The target was an anti-sigma factor antagonist from Chromatiaceae.

Target sequence: MILEHHQQQGVDIVHLPARLVMANSAQAREELKQIIVSGNGKVVVDLSATNFMDSSGLAVIVVALEVAHNMQGDLYLTRMSNTIRALFELTRLHTVFQIFDDPASAIEAYQ

Starting minibinder sequence: DDEAIAEIKFMLESFDDFPEEVREEDGESAEEWLEGFEKQYKEIKKLLKENPKEIEKFIKEILSQ

The predicted pose of the binder on its target:
């Protein structure tokens, strides 16, 4: 498995790898989908370790959001680096997701 | 910062069309988003080639927030 996963206060917390790219995106997509459907649809994706994403990597997160929505849940992002944040803003992905500066705030938003 | 700008430009230049299996799994609303995103990043890549200083200005503005 390439995703680190734990649960806190009824929320599934998933940590993305340093690089989320075409070479590992199919595995990441499947792992994240299984985490979401095995839970209750309350998901937080932590990007604190992530310093590189390509279009395949971004698609993993977008697909995961739709999976969570289909379960009447959501998917929040947290701890993005400035470079990843800039990438999201340039591609307008920041308008698609709810983004939190820290995991505690994201978890609290589900409460 | 010049290093951060170079890193962001490198990531943008590495973008390519989504794999077919991603498009087939996602249903109608995700497919529309994926098509819109592909159009958007192609315009960004074109701007990187034709007017790199303009895209660098946008990156600097974002990073300064």
């Amino acid at each position: 498995m390439i995703l680190e996963h734990h649960q806190q206060q009824g929320v599934d917390i998933v940590h993305l790898p340093a690089r989320l790219v075409m070479a590992n995106s199919a595995q990441a997509r499947e792992e994240l989908k299984q985490i979401i459907v095995s839970g209750n649809g309350k998901v937080v994706v932590d990007l604190s370790a992530t310093n590189f994403m390509d279009s395949s990597g971004l698609a993993v997160i977008v697909v995961a959001l739709e999976v969570a929505h289909n379960m009447q849940g959501d998917l929040y992002l947290t701890r993005m680096s400035n470079t990843i944040r800039a990438l999201f803003e340039l591609t307008r992905l920041h308008t698609v997701f709810q983004i939190f500066d820290d995991p505690a705030s994201a978890i609290e938003a589900y409460q | 910062d010049d290093e951060a700008i170079a890193e962001i430009k490198f990531m943008l230049e590495s973008f390519d069309d989504f794999p077919e299996e991603v498009r087939e799994e996602d249903g109608e609303s995700a497919e529309e988003w994926l098509e819109g995103f592909e159009k958007q990043y192609k315009e960004i890549k074109k701007l990187l080639k034709e007017n790199p200083k303009e895209i660098e200005k946008f990156i600097k503005e974002i990073l300064s927030q």

Every structure and outcome here was computed, with no binding measurement behind it.

The first design made the swap F10E in binder helix 1, where the phenylalanine had rested against target F52. Its predicted affinity came out ahead of the starting sequence's, making it the parent sequence for the next design. The glutamate still lay against F52, and binder M11 added target T83. That contact apparently needed no aromatic ring.

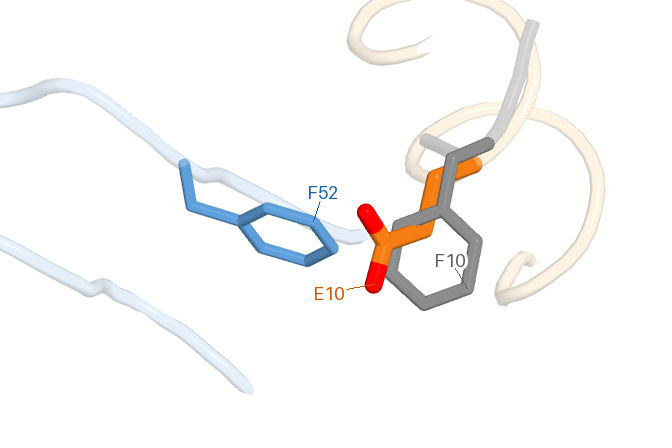
F10E beside target F52, with the old side chain gray, the new one orange and target residues blue. Dashes in these pictures mark polar contacts in a single prediction; the text counts only contacts that most of the models share.

I44K replaced a helix 3 isoleucine that only grazed target L90 and T91. The model said this greatly weakened the interface, and the swap was dropped. No reliable pose emerged. So light a contact hardly explains that, though the isoleucine may also have supported the binder's own core.

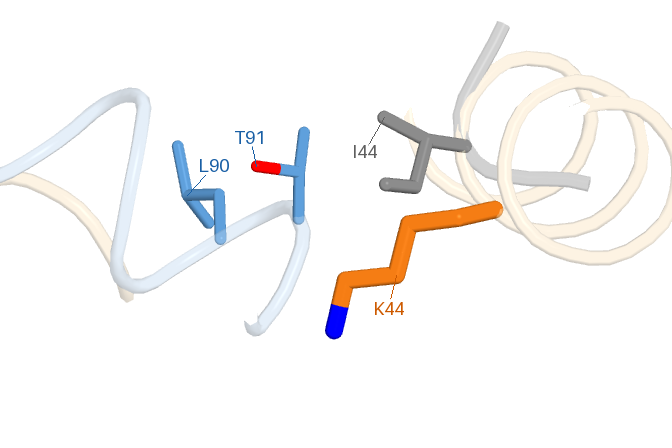
I44K laid onto the parent sequence's pose, near target L90 and T91.

M11Q changed a helix 1 methionine nestled among target F52, M53, T83, I84 and L87. Judged against the parent sequence, the variant's predicted hold was looser, so methionine stayed. Glutamine kept only F52 and L87 of those partners, and binder E10 slipped off target F52. A polar amide probably suited this largely greasy patch less well than a thioether.

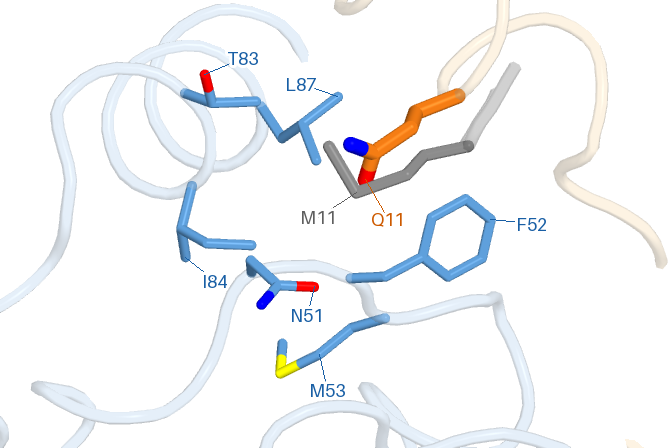
M11Q among target N51, F52, M53, T83, I84 and L87.

In helix 4, L63D replaced a leucine lying against target N82. Computed binding strength was far lower than for the parent sequence, and leucine was retained. The binder could not be placed with confidence. A short, charged aspartate may have cost both nonpolar packing and helix stability.

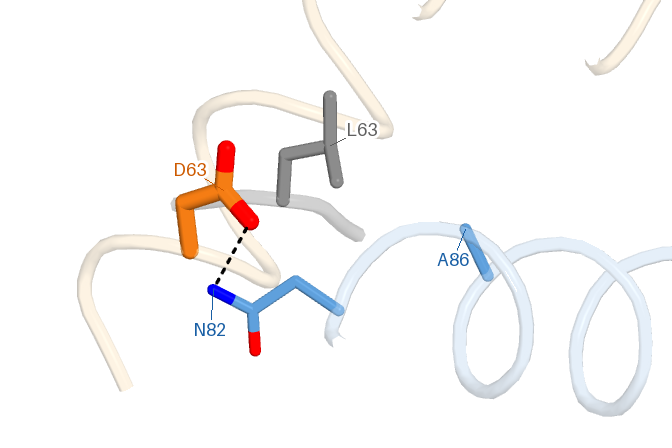
L63D near target N82 and A86.

E10M+S14R altered two helix 1 residues, the glutamate against target F52 and a serine that brushed target F52, M53 and D54. The variant was predicted to bind much less strongly than the parent sequence and was set aside. It gave no trustworthy pose. Arginine might have crowded the target loop, but neither swap was tested alone.

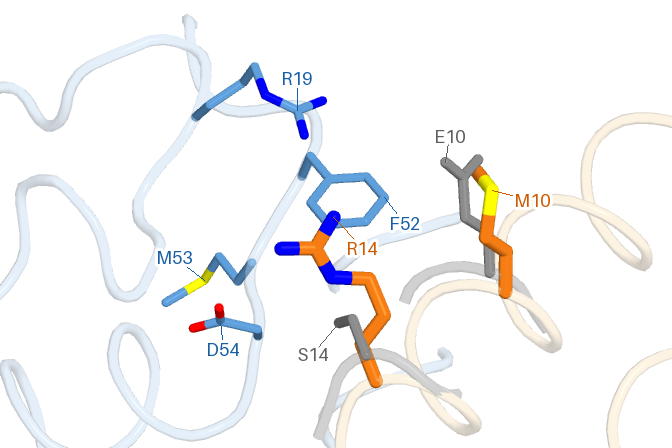
E10M+S14R with target R19, F52, M53 and D54.

D26A+W33S shortened a helix 2 aspartate touching target V63 and a helix 3 tryptophan touching target V62 and L93. Its modelled affinity came out ahead of the parent sequence's, and both swaps were carried forward. Binder A26 only skimmed target V63 and binder S33 had no steady partner, while binder L34 now reached target V62. Removing a charge beside a valine could have helped, as could shedding bulk; the two effects were not separated.

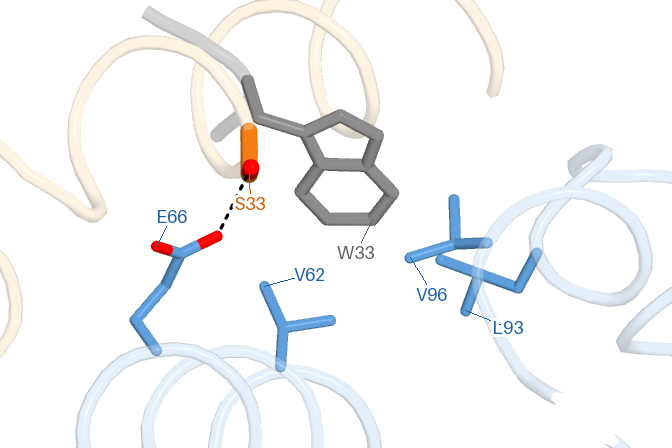
W33S with target V62, E66, L93 and V96.

F15L fell in the loop after helix 1, where the ring had contacted target D54, S55, L58, L87 and T91. The model said the swap strengthened the interface, so it joined the parent sequence. Leucine made only glancing contact with target S55, L58 and T91. Elsewhere, binder L12 shifted from target L87 to L90, and binder F37 and Y41 picked up target V96 and T91, respectively. Perhaps a smaller hydrophobe let the neighboring helices settle better.

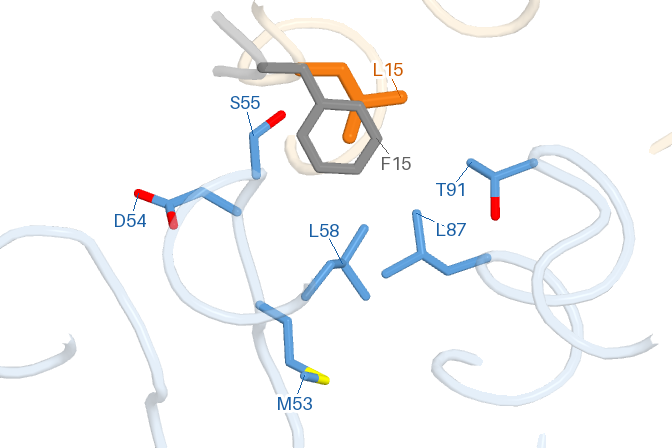
F15L among target M53, D54, S55, L58, L87 and T91.

I8D replaced a helix 1 isoleucine seated on target T83 and A86. The predicted hold was far looser than the parent sequence's, and the swap was discarded. No convincing complex formed, plausibly because a carboxylate pressed against that helix would lose water with little compensation.

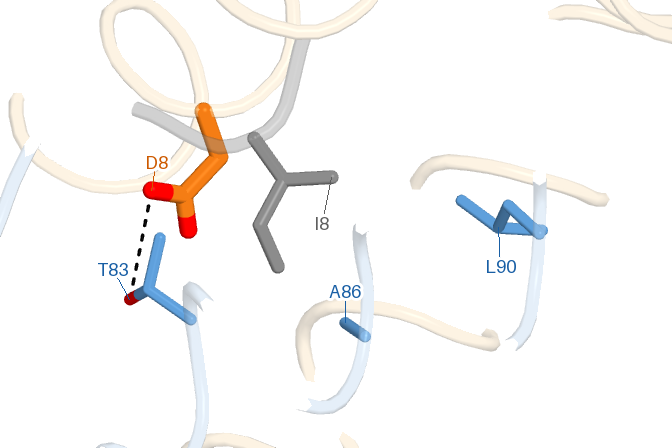
I8D near target T83, A86 and L90.

S29R lengthened a helix 3 serine that hydrogen-bonded to target E66. Predicted binding strength was higher than for the parent sequence, and the arginine was kept. It lay along target E66, formed a salt bridge with it and hydrogen-bonded to target N70. Its reach and complementary charge likely helped, as may new contacts from binder L15, F18 and L34 to target L87, L58 and V62, respectively.

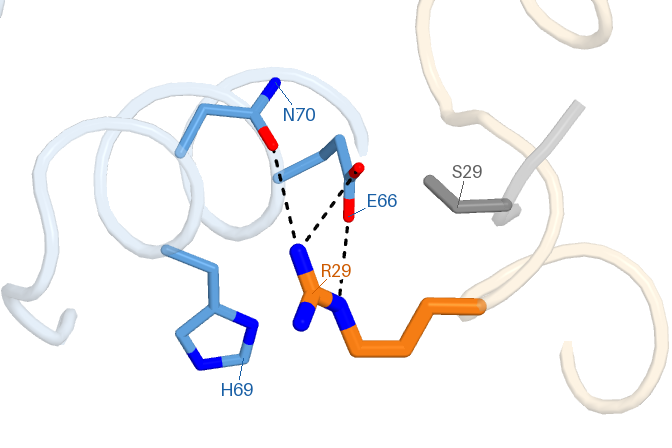
S29R with target E66, H69 and N70.

L15T changed the loop leucine, which by then touched target D54 and L87. In the model, the variant bound much less strongly than the parent sequence, so leucine remained. Threonine met target D54 and S55 but not L87. Binder F18 also left target L58, and binder E25 lost its salt bridge to target K33. Threonine was probably too short and polar to stand in for leucine.

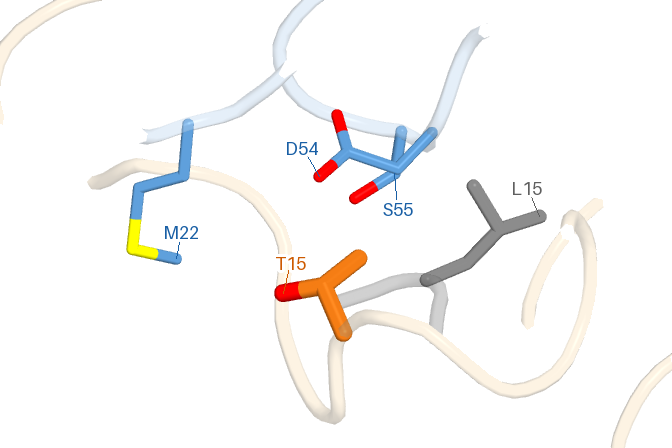
L15T with target M22, D54 and S55, the old binder laid onto the new pose.

D16T+R29S+L34T changed a loop aspartate whose backbone hydrogen-bonded to target S55, the arginine engaging target E66 and N70, and a helix 3 leucine on target V62. Set against the parent sequence, its computed affinity came out ahead, and all three swaps were adopted. Binder T16 preserved the backbone bond, binder S29 made just a hydrogen bond to target E66, and binder T34 had no lasting contact, while binder F18 gained target V62. Since arginine alone had beaten serine, one or both threonines may have outweighed its loss, though the contacts do not show how.

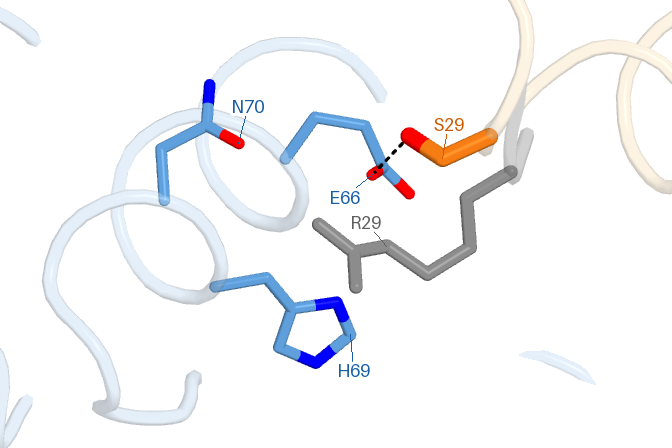
R29S with target E66, H69 and N70.

L15Q returned to the loop leucine, now resting on target L87. According to the model, it severely weakened the interface, and it was not kept. Yet glutamine touched target D54 and L87 and hydrogen-bonded to the backbone of target M53 and S55. Those bonds may not have repaid the cost of desolvating an amide, consistent with threonine's poor showing here.

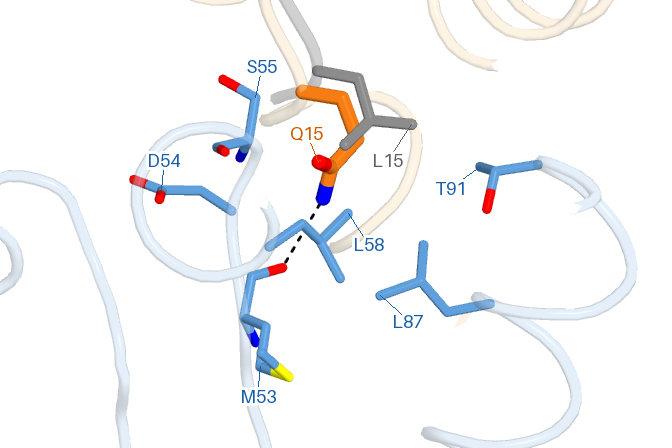
L15Q among target M53, D54, S55, L58, L87 and T91.

P19I+A26Y+I55Y replaced a loop proline on target S56 and A59, a helix 2 alanine now against target E66, and a helix 4 isoleucine grazing target L90. Its modelled hold was much looser, leaving the parent sequence unchanged. Binder Y26 contacted target V63 and E66 and hydrogen-bonded to target N70 and the E66 backbone. However, binder I19 and Y55 found no steady partners, and binder S29 lost its bond to target E66. Losing the proline's rigidity may have mattered, but no single swap can be blamed.

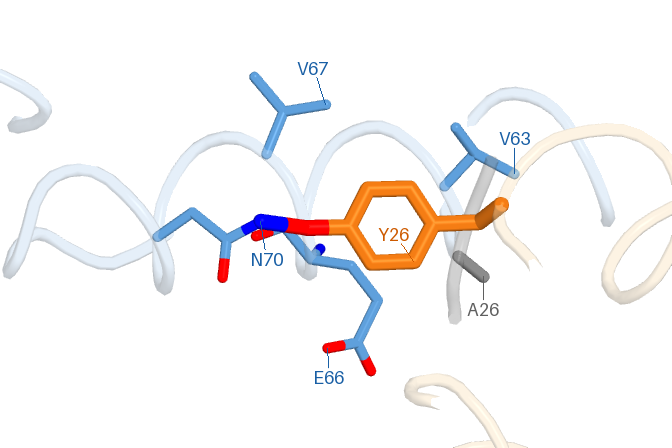
A26Y with target V63, E66, V67 and N70.

F58R changed a helix 4 phenylalanine that scarcely reached target L90. Predicted binding strength seemed about level with the parent sequence, which stayed as it was. Arginine leaned on L90, suggesting that its aliphatic stem could serve here with no clear advantage.

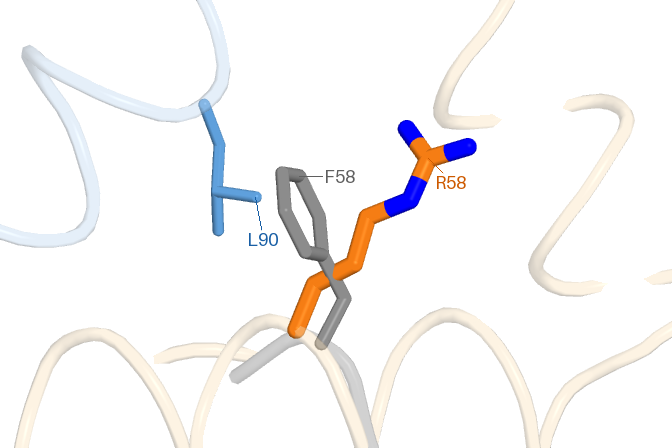
F58R beside target L90.

F18V shrank a loop phenylalanine spanning target S55, L58, A59 and V62. The variant was predicted to bind far less strongly than the parent sequence and was dropped. Valine only brushed target A59, while binder V22 lost target A59 and V63 and binder L15 lost target L87. The ring probably both covered this surface and steadied its neighbors.

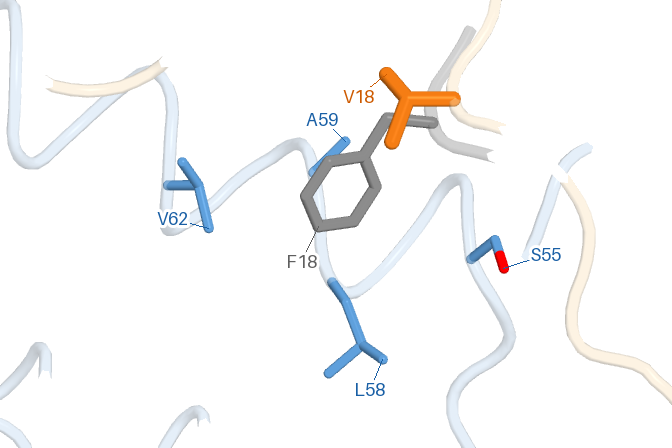
F18V with target S55, L58, A59 and V62.

F18Y+P19A+S33D altered that same phenylalanine, the proline on target S56 and A59, and a helix 3 serine now touching target V96. Its computed affinity came out far behind the parent sequence's, and none of the swaps was retained. The tyrosine contacted target S55, T91 and L93 and hydrogen-bonded to the T91 backbone, the alanine made no steady contact, and the aspartate sat close to target E66. A displaced ring, a slacker loop and charge repulsion were all plausible contributors.

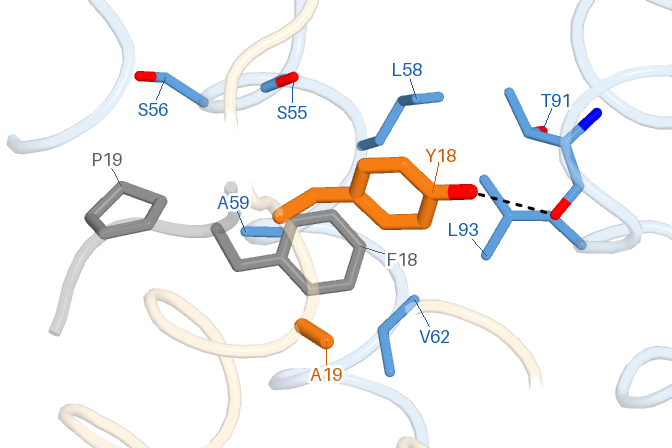
F18Y+P19A with target S55, S56, L58, A59, V62, T91 and L93.

E7Q+I44F changed a helix 1 glutamate at the fringe of target N51, F52 and T83, and the helix 3 isoleucine, now seated on target L90. The model said the pair greatly weakened the interface, so the parent sequence stood. Glutamine hydrogen-bonded to the backbone of target N51 and phenylalanine still met target L90, but binder L15, F18 and S33 lost target L87, L58 and V96, respectively. The larger ring may have disturbed the packing, although its effect was not isolated.

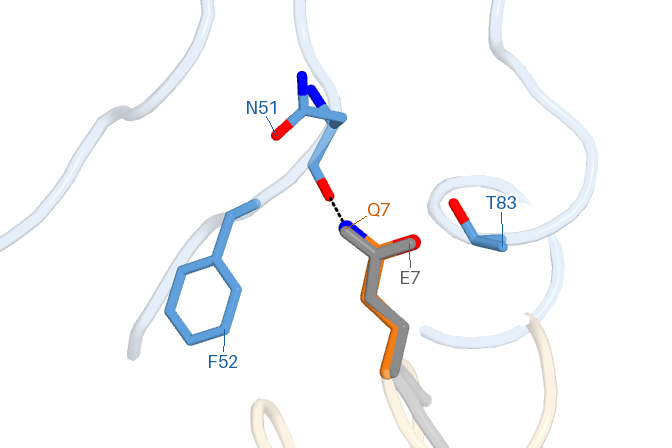
E7Q with target N51, F52 and T83.

The best design overall carried F10E+F15L+D16T+D26A+W33S+L34T, with binder position 29 back at serine. It had a confidently modelled interface and ranked far above the start in predicted binding.

Final sequence: DDEAIAEIKEMLESLTDFPEEVREEAGESAEESTEGFEKQYKEIKKLLKENPKEIEKFIKEILSQ

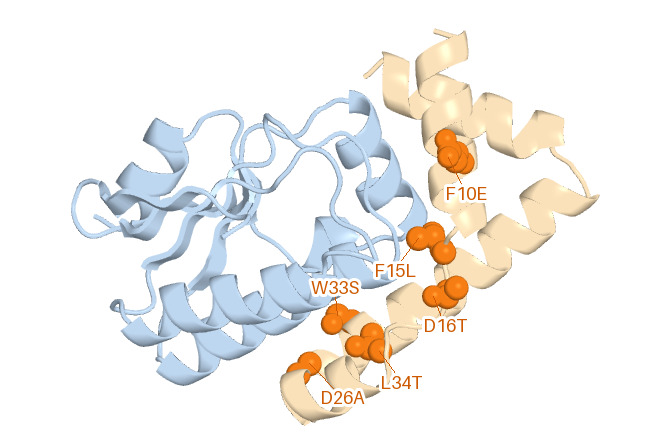
The final complex, with the target pale blue, the binder pale orange and side chains that differ from the start as orange spheres.

For this target, the predictions favored a hydrophobic center built from well-sized side chains. On the binder, that meant I8 against target T83 and A86, M11 between target F52 and L87, a leucine at 15 against target L87, and F18 across target L58, A59 and V62. Binder I44 by target L90 and binder L63 by target N82 also did better than their charged replacements. Binder F37, Q40 and I62 covered the region around target L90 and T91 but were never varied.

Around that center, the predictions favored polar residues: glutamate at binder position 10, and a partner for target E66 at position 29, where arginine beat serine in the only direct comparison. Binder E25, also untested, paired with target R29 and K33. The predictions argued against aspartate at binder positions 8 and 63, lysine at 44, polar side chains at 11 and 15, and a small one at 18. New hydrogen bonds appeared in several designs that fared far worse, so they were a poor reason to give up well-fitted nonpolar packing.